Designing a minibinder against a bacterial DUF99 family protein

The binder covers a surface of this bacterial DUF99 family protein where strands lie beside a helix. The patch is largely hydrophobic, with exposed backbone groups, some charged side chains and loops at its edges.

Target sequence: MDASSQETFGWSAPIPERRRRGATPELTVGRSSYSHVVGFDDGSFDKYSQRYVPVVGAVFSGLRLEGVLTGRVTADGANATRVLIEMVAGSKFAAQLQLVLLQGIALGGFNVVDLHRLHEALGLPVIVVARRRPRLEKIREALLTRVPGGARKWALIERLGPMERLAGVYVQRLGLSRDEAERVIRQLSVNANIPEPLRTAHLIAGGIATGQSRGRP

Starting binder, 66 residues: HELTDAEAFELMVERLMEAYQAFPPSNTAGRDRVLEALIRGLREMMRNGPNAPYALLLRELEEVAR

Predicted complex (target, then binder):
Amino acid sequence: MDASSQETFGWSAPIPERRRRGATPELTVGRSSYSHVVGFDDGSFDKYSQRYVPVVGAVFSGLRLEGVLTGRVTADGANATRVLIEMVAGSKFAAQLQLVLLQGIALGGFNVVDLHRLHEALGLPVIVVARRRPRLEKIREALLTRVPGGARKWALIERLGPMERLAGVYVQRLGLSRDEAERVIRQLSVNANIPEPLRTAHLIAGGIATGQSRGRP
Amino acid sequence: HELTDAEAFELMVERLMEAYQAFPPSNTAGRDRVLEALIRGLREMMRNGPNAPYALLLRELEEVAR
Repeated sequence: MDASSQETFGWSAPIPERRRRGATPELTVGRSSYSHVVGFDDGSFDKYSQRYVPVVGAVFSGLRLEGVLTGRVTADGANATRVLIEMVAGSKFAAQLQLVLLQGIALGGFNVVDLHRLHEALGLPVIVVARRRPRLEKIREALLTRVPGGARKWALIERLGPMERLAGVYVQRLGLSRDEAERVIRQLSVNANIPEPLRTAHLIAGGIATGQSRGRP
Repeated sequence: HELTDAEAFELMVERLMEAYQAFPPSNTAGRDRVLEALIRGLREMMRNGPNAPYALLLRELEEVAR
């Protein structure tokens, strides 16, 4: 199962940071502010012709894009949690990151993230964001009838409980309060209710995923 | 004195940073145009490797930054 990690490399160049010498993040995570964050999304596409789905992490300091992380997960697989941990912990941003944002609880279809394991392994708060309330009944049915290991994946989702509505979106959170989550989501959202790290990761992941088809017409 | 494709890619990344910073955070359309140029460069690298037309992409990026 290692084929996914060896040639994930089309793009992982960090944006040159211009060496802001005084820009070292000094904020201590606790209840103050979350300025250094990463948002993850996947490049969903034709999973019947692709076994691997690209994953993008957009690293922000406030509203400034600081870097881009790349990786791959197996479509409908079980490696999303490990891949996310490796992308964060292996990056040059690991010591400065204060918060992880996810666009939804799963990557590459039904590669469900174990949010508690992610939070525990990284020692960072985590927020899952969704624009709309998920249809849990349909998700459960699909997992239990069509997805290998679906009962375990459903248990991961069920353990998180219902999503909370705040800041115009739906969230699940670990490691920070509701007020902290609402504040950071509002601070990171510009023209929409979706935080910029997630919106940016979505654009990049979608762009690199669709370039394969060339059937752009 | 002439740029290799790798040097052109590195220059493109540097200019991405400059162009992105030239737009305030409230101008998401401008920032997204910079990201679109970057995405096109990445797709060309994935498709063609070091022979991608980074000079053309660099010119597009410079126009967005104006």

Every structure and every effect on binding described here is computed, not measured, and comes from a prediction model's assessment of the interface. Each design is compared with the parent sequence, the best one up to that point, and changes always refer to binder residues.

1. Q: Binder Phe9 rests on target Trp11, and binder Asp32 forms a salt bridge with target Arg199. What does F9Y+D32L do? A: The design is inferior by the score, and the model cannot place it reliably. Leucine cannot keep the salt bridge, which is a plausible cause, although tyrosine's added hydroxyl may also matter.

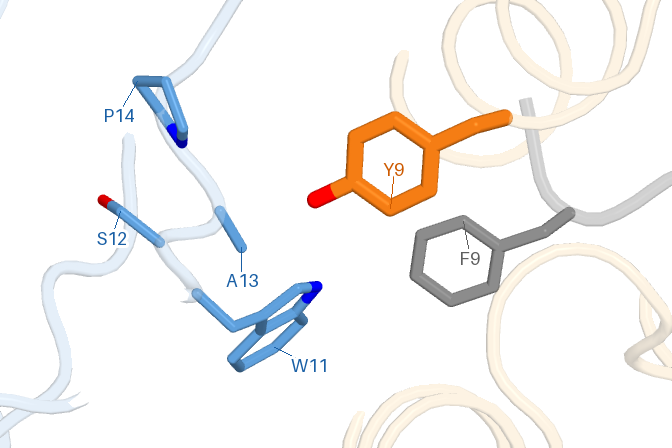
F9Y near target Trp11 and Pro14, with the old side chain gray, the new one orange and target residues blue. Here and below, any dashes link polar atoms that lie close in one sampled model; the description keeps to bonds found in a majority of the models.

2. Q: How does M17V+T28P fare, given that Met17 grazes target Leu65, while Thr28 touches target Val190 and Arg199 and hydrogen-bonds to Asn191? A: By the score it is inferior, with no dependable binding geometry. Proline lacks threonine's hydroxyl and may disturb helix 2, but valine could share the blame.

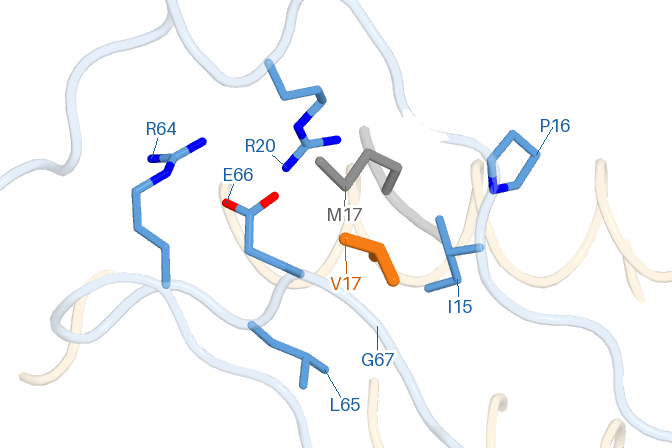
M17V beside target Arg64, Leu65, Glu66 and Gly67.

3. Q: Binder Tyr20 lies against target Leu65, while binder Met45 has no consistent target partner. What follows from Y20M+M45H? A: The result is inferior by the score, and its placement is uncertain. Removing the aromatic ring may weaken hydrophobic packing, or histidine may unsettle the binder's own fold.

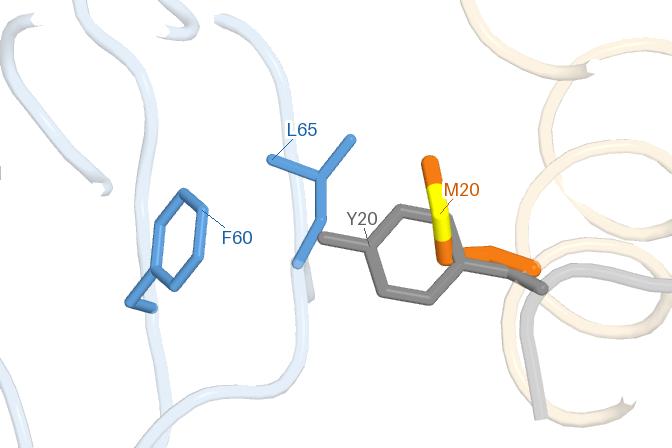
Y20M with target Phe60 and Leu65.

4. Q: In helix 1, Glu14 makes no lasting target contact and Met17 brushes target Leu65. What about E14P+M17L? A: It ranks as inferior and yields no trustworthy complex. Proline removes a backbone hydrogen bond within the helix, making it the likelier culprit, though the changes are not separated.

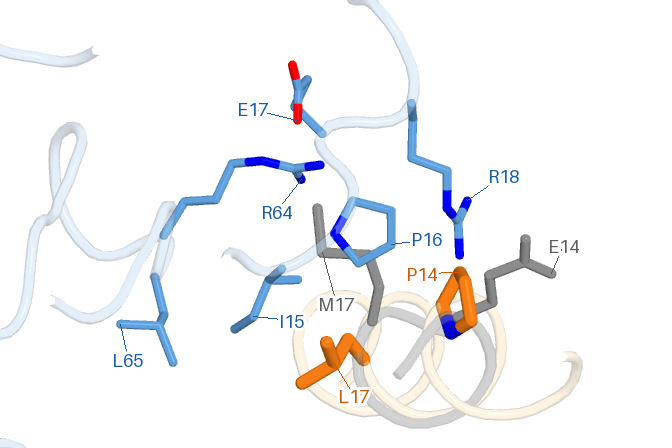
E14P+M17L laid onto the parent's pose, near target Pro16, Arg64 and Leu65.

5. Q: Gln21, in helix 1, touches target Arg64 and hydrogen-bonds to it. What is the effect of Q21N? A: This design is far superior by the score and becomes the parent sequence. Asn21 stays against target Arg64 but now hydrogen-bonds to the backbone of target Leu65. Being one methylene shorter probably puts the amide at a suitable distance from the strand.

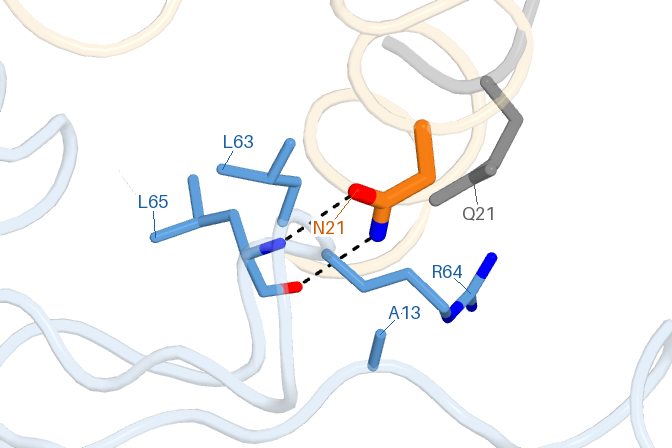
Q21N among target Leu63, Arg64 and Leu65.

6. Q: Binder Met17 now contacts target Ala13 and Gly67, and binder Asp32 still pairs with target Arg199. How does M17N+D32V compare? A: It is far inferior by the score. The binder shifts, with Asn17 hydrogen-bonding to the backbone of target Glu66 and Val32 only skimming target Arg199 and Leu203. Binder Tyr20 gains hydrogen bonds to target Glu196 and Thr200, which apparently cannot offset the lost salt bridge and altered packing.

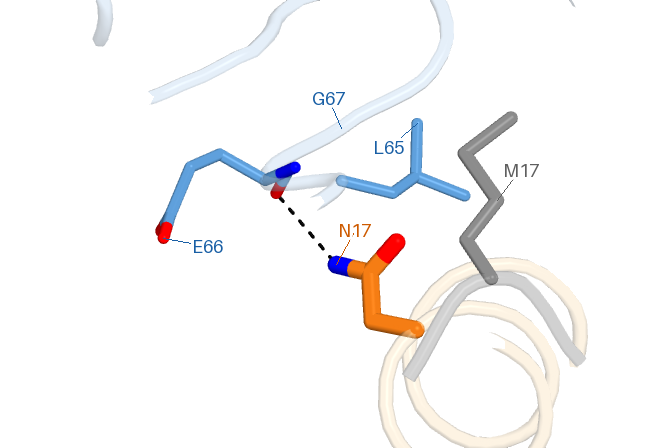
M17N near target Leu65, Glu66 and Gly67, with the old binder laid onto the new pose.

7. Q: What happens with E18M+N21T, where Glu18 lightly touches target Pro14 and Pro16, and Asn21 bonds to the target's Leu65 backbone? A: A far inferior design results, and the model finds no convincing placement. Threonine is short and branched, so it probably cannot reproduce the amide's hydrogen bond. The part played by Met18 is unknown.

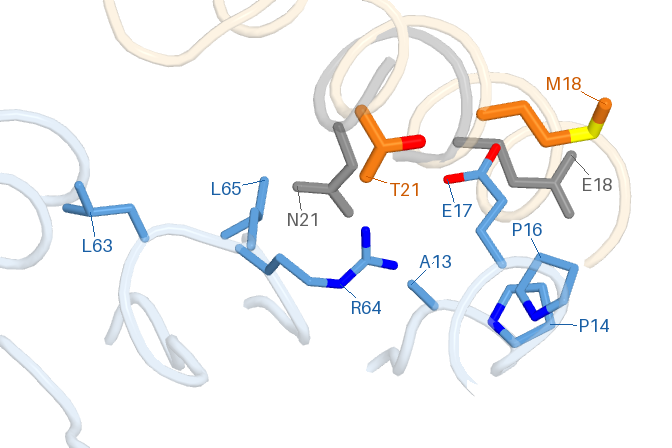
E18M+N21T laid onto the parent's pose, with target Pro14, Pro16, Arg64 and Leu65.

8. Q: Binder Phe9 sits on target Trp11, and Pro25, in the binder's loop, sits on target Leu63. Where does F9W+P25I rank? A: By the score, it is far inferior. Ile25 reaches target Leu63 and Val190, but Trp9 has no stable contact, and binder Leu42 also leaves target Trp11. The larger ring may fit poorly, or the loop may need proline's rigidity.

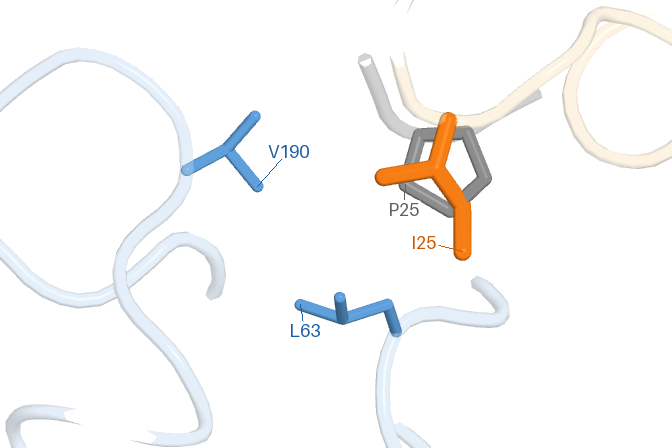
P25I with target Leu63 and Val190.

9. Q: Binder Asn21 and Arg47 hydrogen-bond to the target backbone at Leu65 and Gly211, respectively. What does N21D+R47Y bring? A: The pair is far inferior by the score. Both bonds disappear, leaving Asp21 against target Arg64 and Tyr47 just reaching target Ile208. Unlike asparagine, a charged aspartate side chain cannot donate a hydrogen bond, which may explain part of the drop.

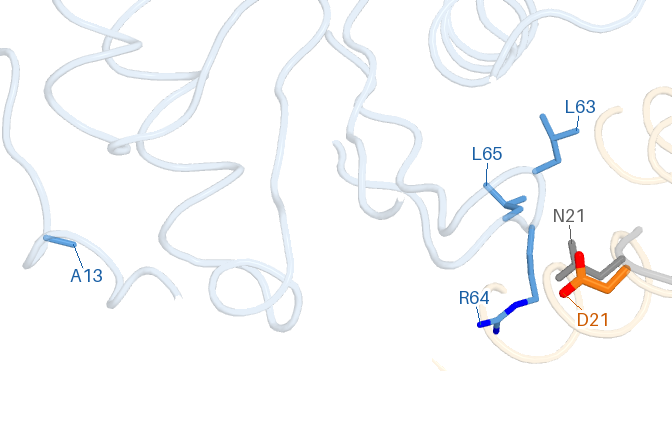
N21D beside target Leu63, Arg64 and Leu65.

10. Q: Met46, in helix 2, leans on target Ile208 and Gln212. How does M46A do? A: The score marks it inferior. Ala46 makes no regular target contact, and binder Leu42 loses target Trp11. A methyl group seems too small to support the packing at this end of the helix.

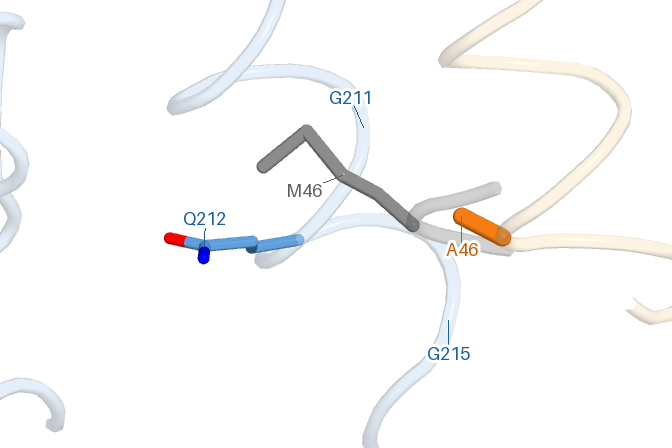
M46A near target Gly211 and Gln212, with the old binder laid onto the new pose.

11. Q: What comes of D32Q+L42I, when Asp32 pairs with target Arg199 and Leu42 spans target Trp11 and Ile208? A: This one is inferior by the score. Gln32 only grazes target Arg199 and Leu203, Ile42 keeps just target Ile208, and helix 1 loses several contacts. Both the missing charge and the altered branching could contribute.

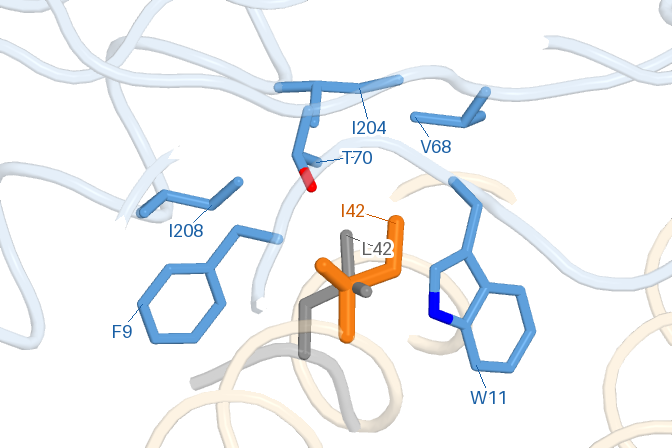
L42I with target Trp11, Ile204 and Ile208.

12. Q: Binder Pro25 meets target Leu63, and binder Leu42 meets target Trp11 and Ile208. How is P25F+L42W rated? A: It comes out far inferior by the score. Both new rings keep those partners, and Trp42 adds target Thr70, yet binder Met17 loses target Gly67 and binder Met46 loses target Ile208. The extra bulk may prop neighbouring residues away from the surface.

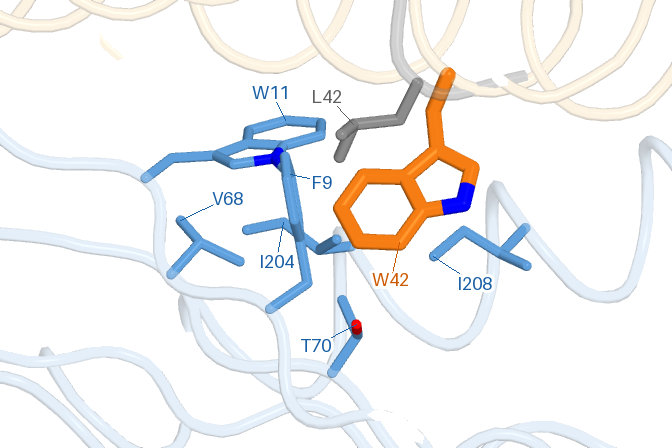
L42W among target Trp11, Thr70 and Ile208.

13. Q: Binder Met46 touches target Ile208 and Gln212, while binder Arg47 bonds to the target's Gly211 backbone. What about M46V+R47T? A: The design is about level by the score, so the parent sequence stays. Val46 holds target Ile208, Thr47 has no persistent partner, and binder Ile39 gains target Leu203. This suggests that valine supplies enough hydrophobic surface and that the arginine's bond is dispensable.

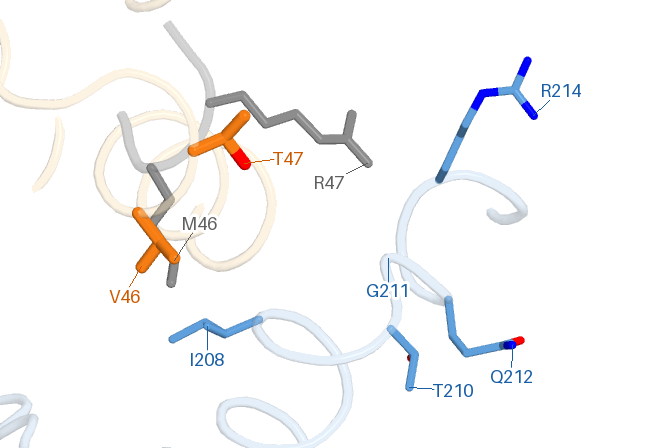
M46V+R47T near target Ile208, Gly211 and Gln212.

14. Q: Along helix 2, Leu35 rests on target Thr200, and Ile39 on target Ile204 and Gly207. What does L35I+I39V do? A: The score is essentially unchanged, and neither change is kept. Ile35 adds target Ile204, while Val39 retains both partners. This stretch appears to tolerate exchanges among similar aliphatic side chains.

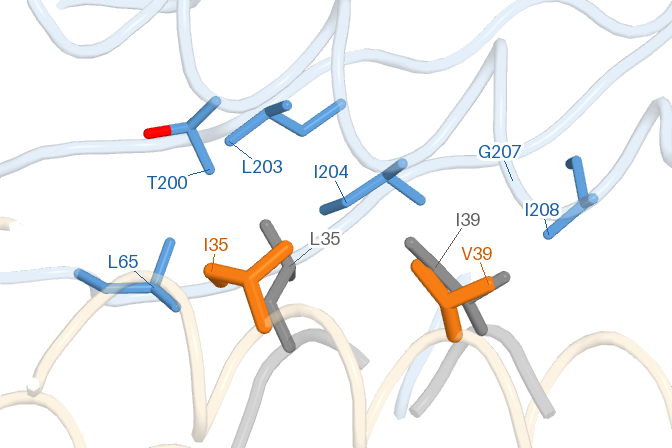
L35I+I39V against target Thr200, Ile204 and Gly207.

15. Q: Binder Met17 lies on target Ala13 and Gly67, while Pro53, in binder helix 3, has no regular target contact. How does M17S+P53G fare? A: Superior by the score, it becomes the parent sequence. Ser17 only brushes target Leu65, Glu66 and Gly67, and Gly53 stays out of the interface. Binder Phe9 gains target Val68 and Thr70, and binder Val13 gains target Gly67, although binder Glu14 and Met46 lose target Pro14 and Ile208, respectively. A small residue at 17 may let helix 1 settle onto the strand, but an indirect effect of Gly53 cannot be excluded.

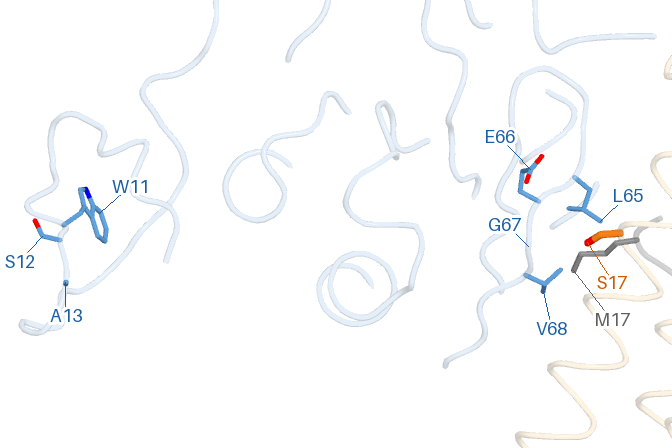
M17S with target Ala13, Leu65, Glu66 and Gly67.

16. Q: Binder Leu35 now contacts target Thr200 and Ile204, and binder Leu38 also meets that isoleucine. What follows from L35I+L38F? A: The design is superior by the score, and both changes are kept. Ile35 adds target Leu203, and Phe38 lies on target Ile204. Together they probably cover the target helix's hydrophobic face more fully. L35I gives no gain in design 14, which hints at a role for the ring, but the parent and accompanying change differ there.

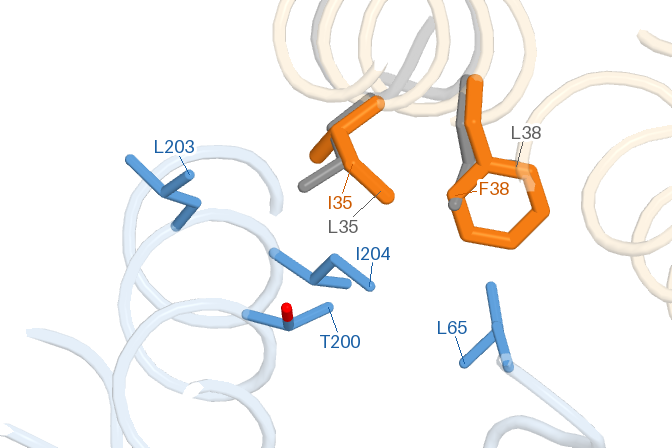
L35I+L38F beside target Thr200, Leu203 and Ile204.

The best overall is design 16, carrying M17S+Q21N+L35I+L38F+P53G. It is far superior to the start by the score, and its interface is predicted with confidence.

Final sequence: HELTDAEAFELMVERLSEAYNAFPPSNTAGRDRVIEAFIRGLREMMRNGPNAGYALLLRELEEVAR

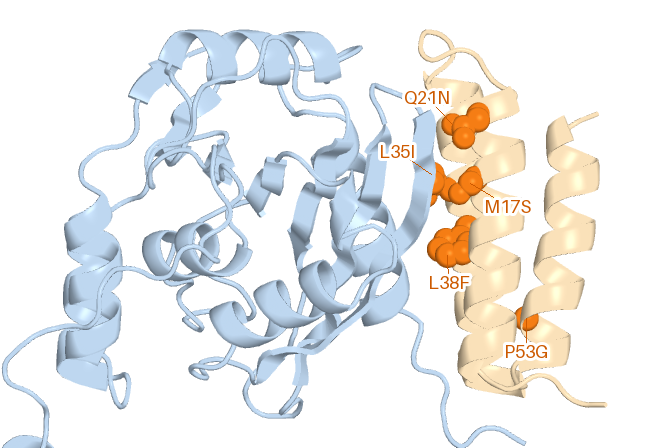
The final complex, with the target pale blue, the binder pale orange and side chains that differ from the start as orange spheres.

What does this target want from a binder? Along its strands, the predictions favor a short amide at binder position 21 that bonds to the target's Leu65 backbone, the only gain traced to a single change. Around it, binder Phe9, Val13, Leu16 and Tyr20 cover target Phe60, Leu65, Gly67, Val68 and Thr70. A small serine at 17 is favored in combination with Gly53.

Against the target helix, the predictions favor hydrophobic side chains: binder Ile35, Phe38, Ile39 and Leu42 lie over the stretch from target Thr200 to Ile208. Polar contacts frame this patch, with binder Asp32 pairing with target Arg199, binder Thr28 bonding to target Asn191, and binder Arg31 and Arg43 bonding to the target backbone at Leu63 and Gly207.

The predictions disfavor alanine at binder position 46. With less certainty, because these changes come in pairs, they also argue against threonine or aspartate at 21, losing the charge at 32 or the ring at 20, proline at 14 or 28, tryptophan at 9 or 42, and bulky replacements for Pro25.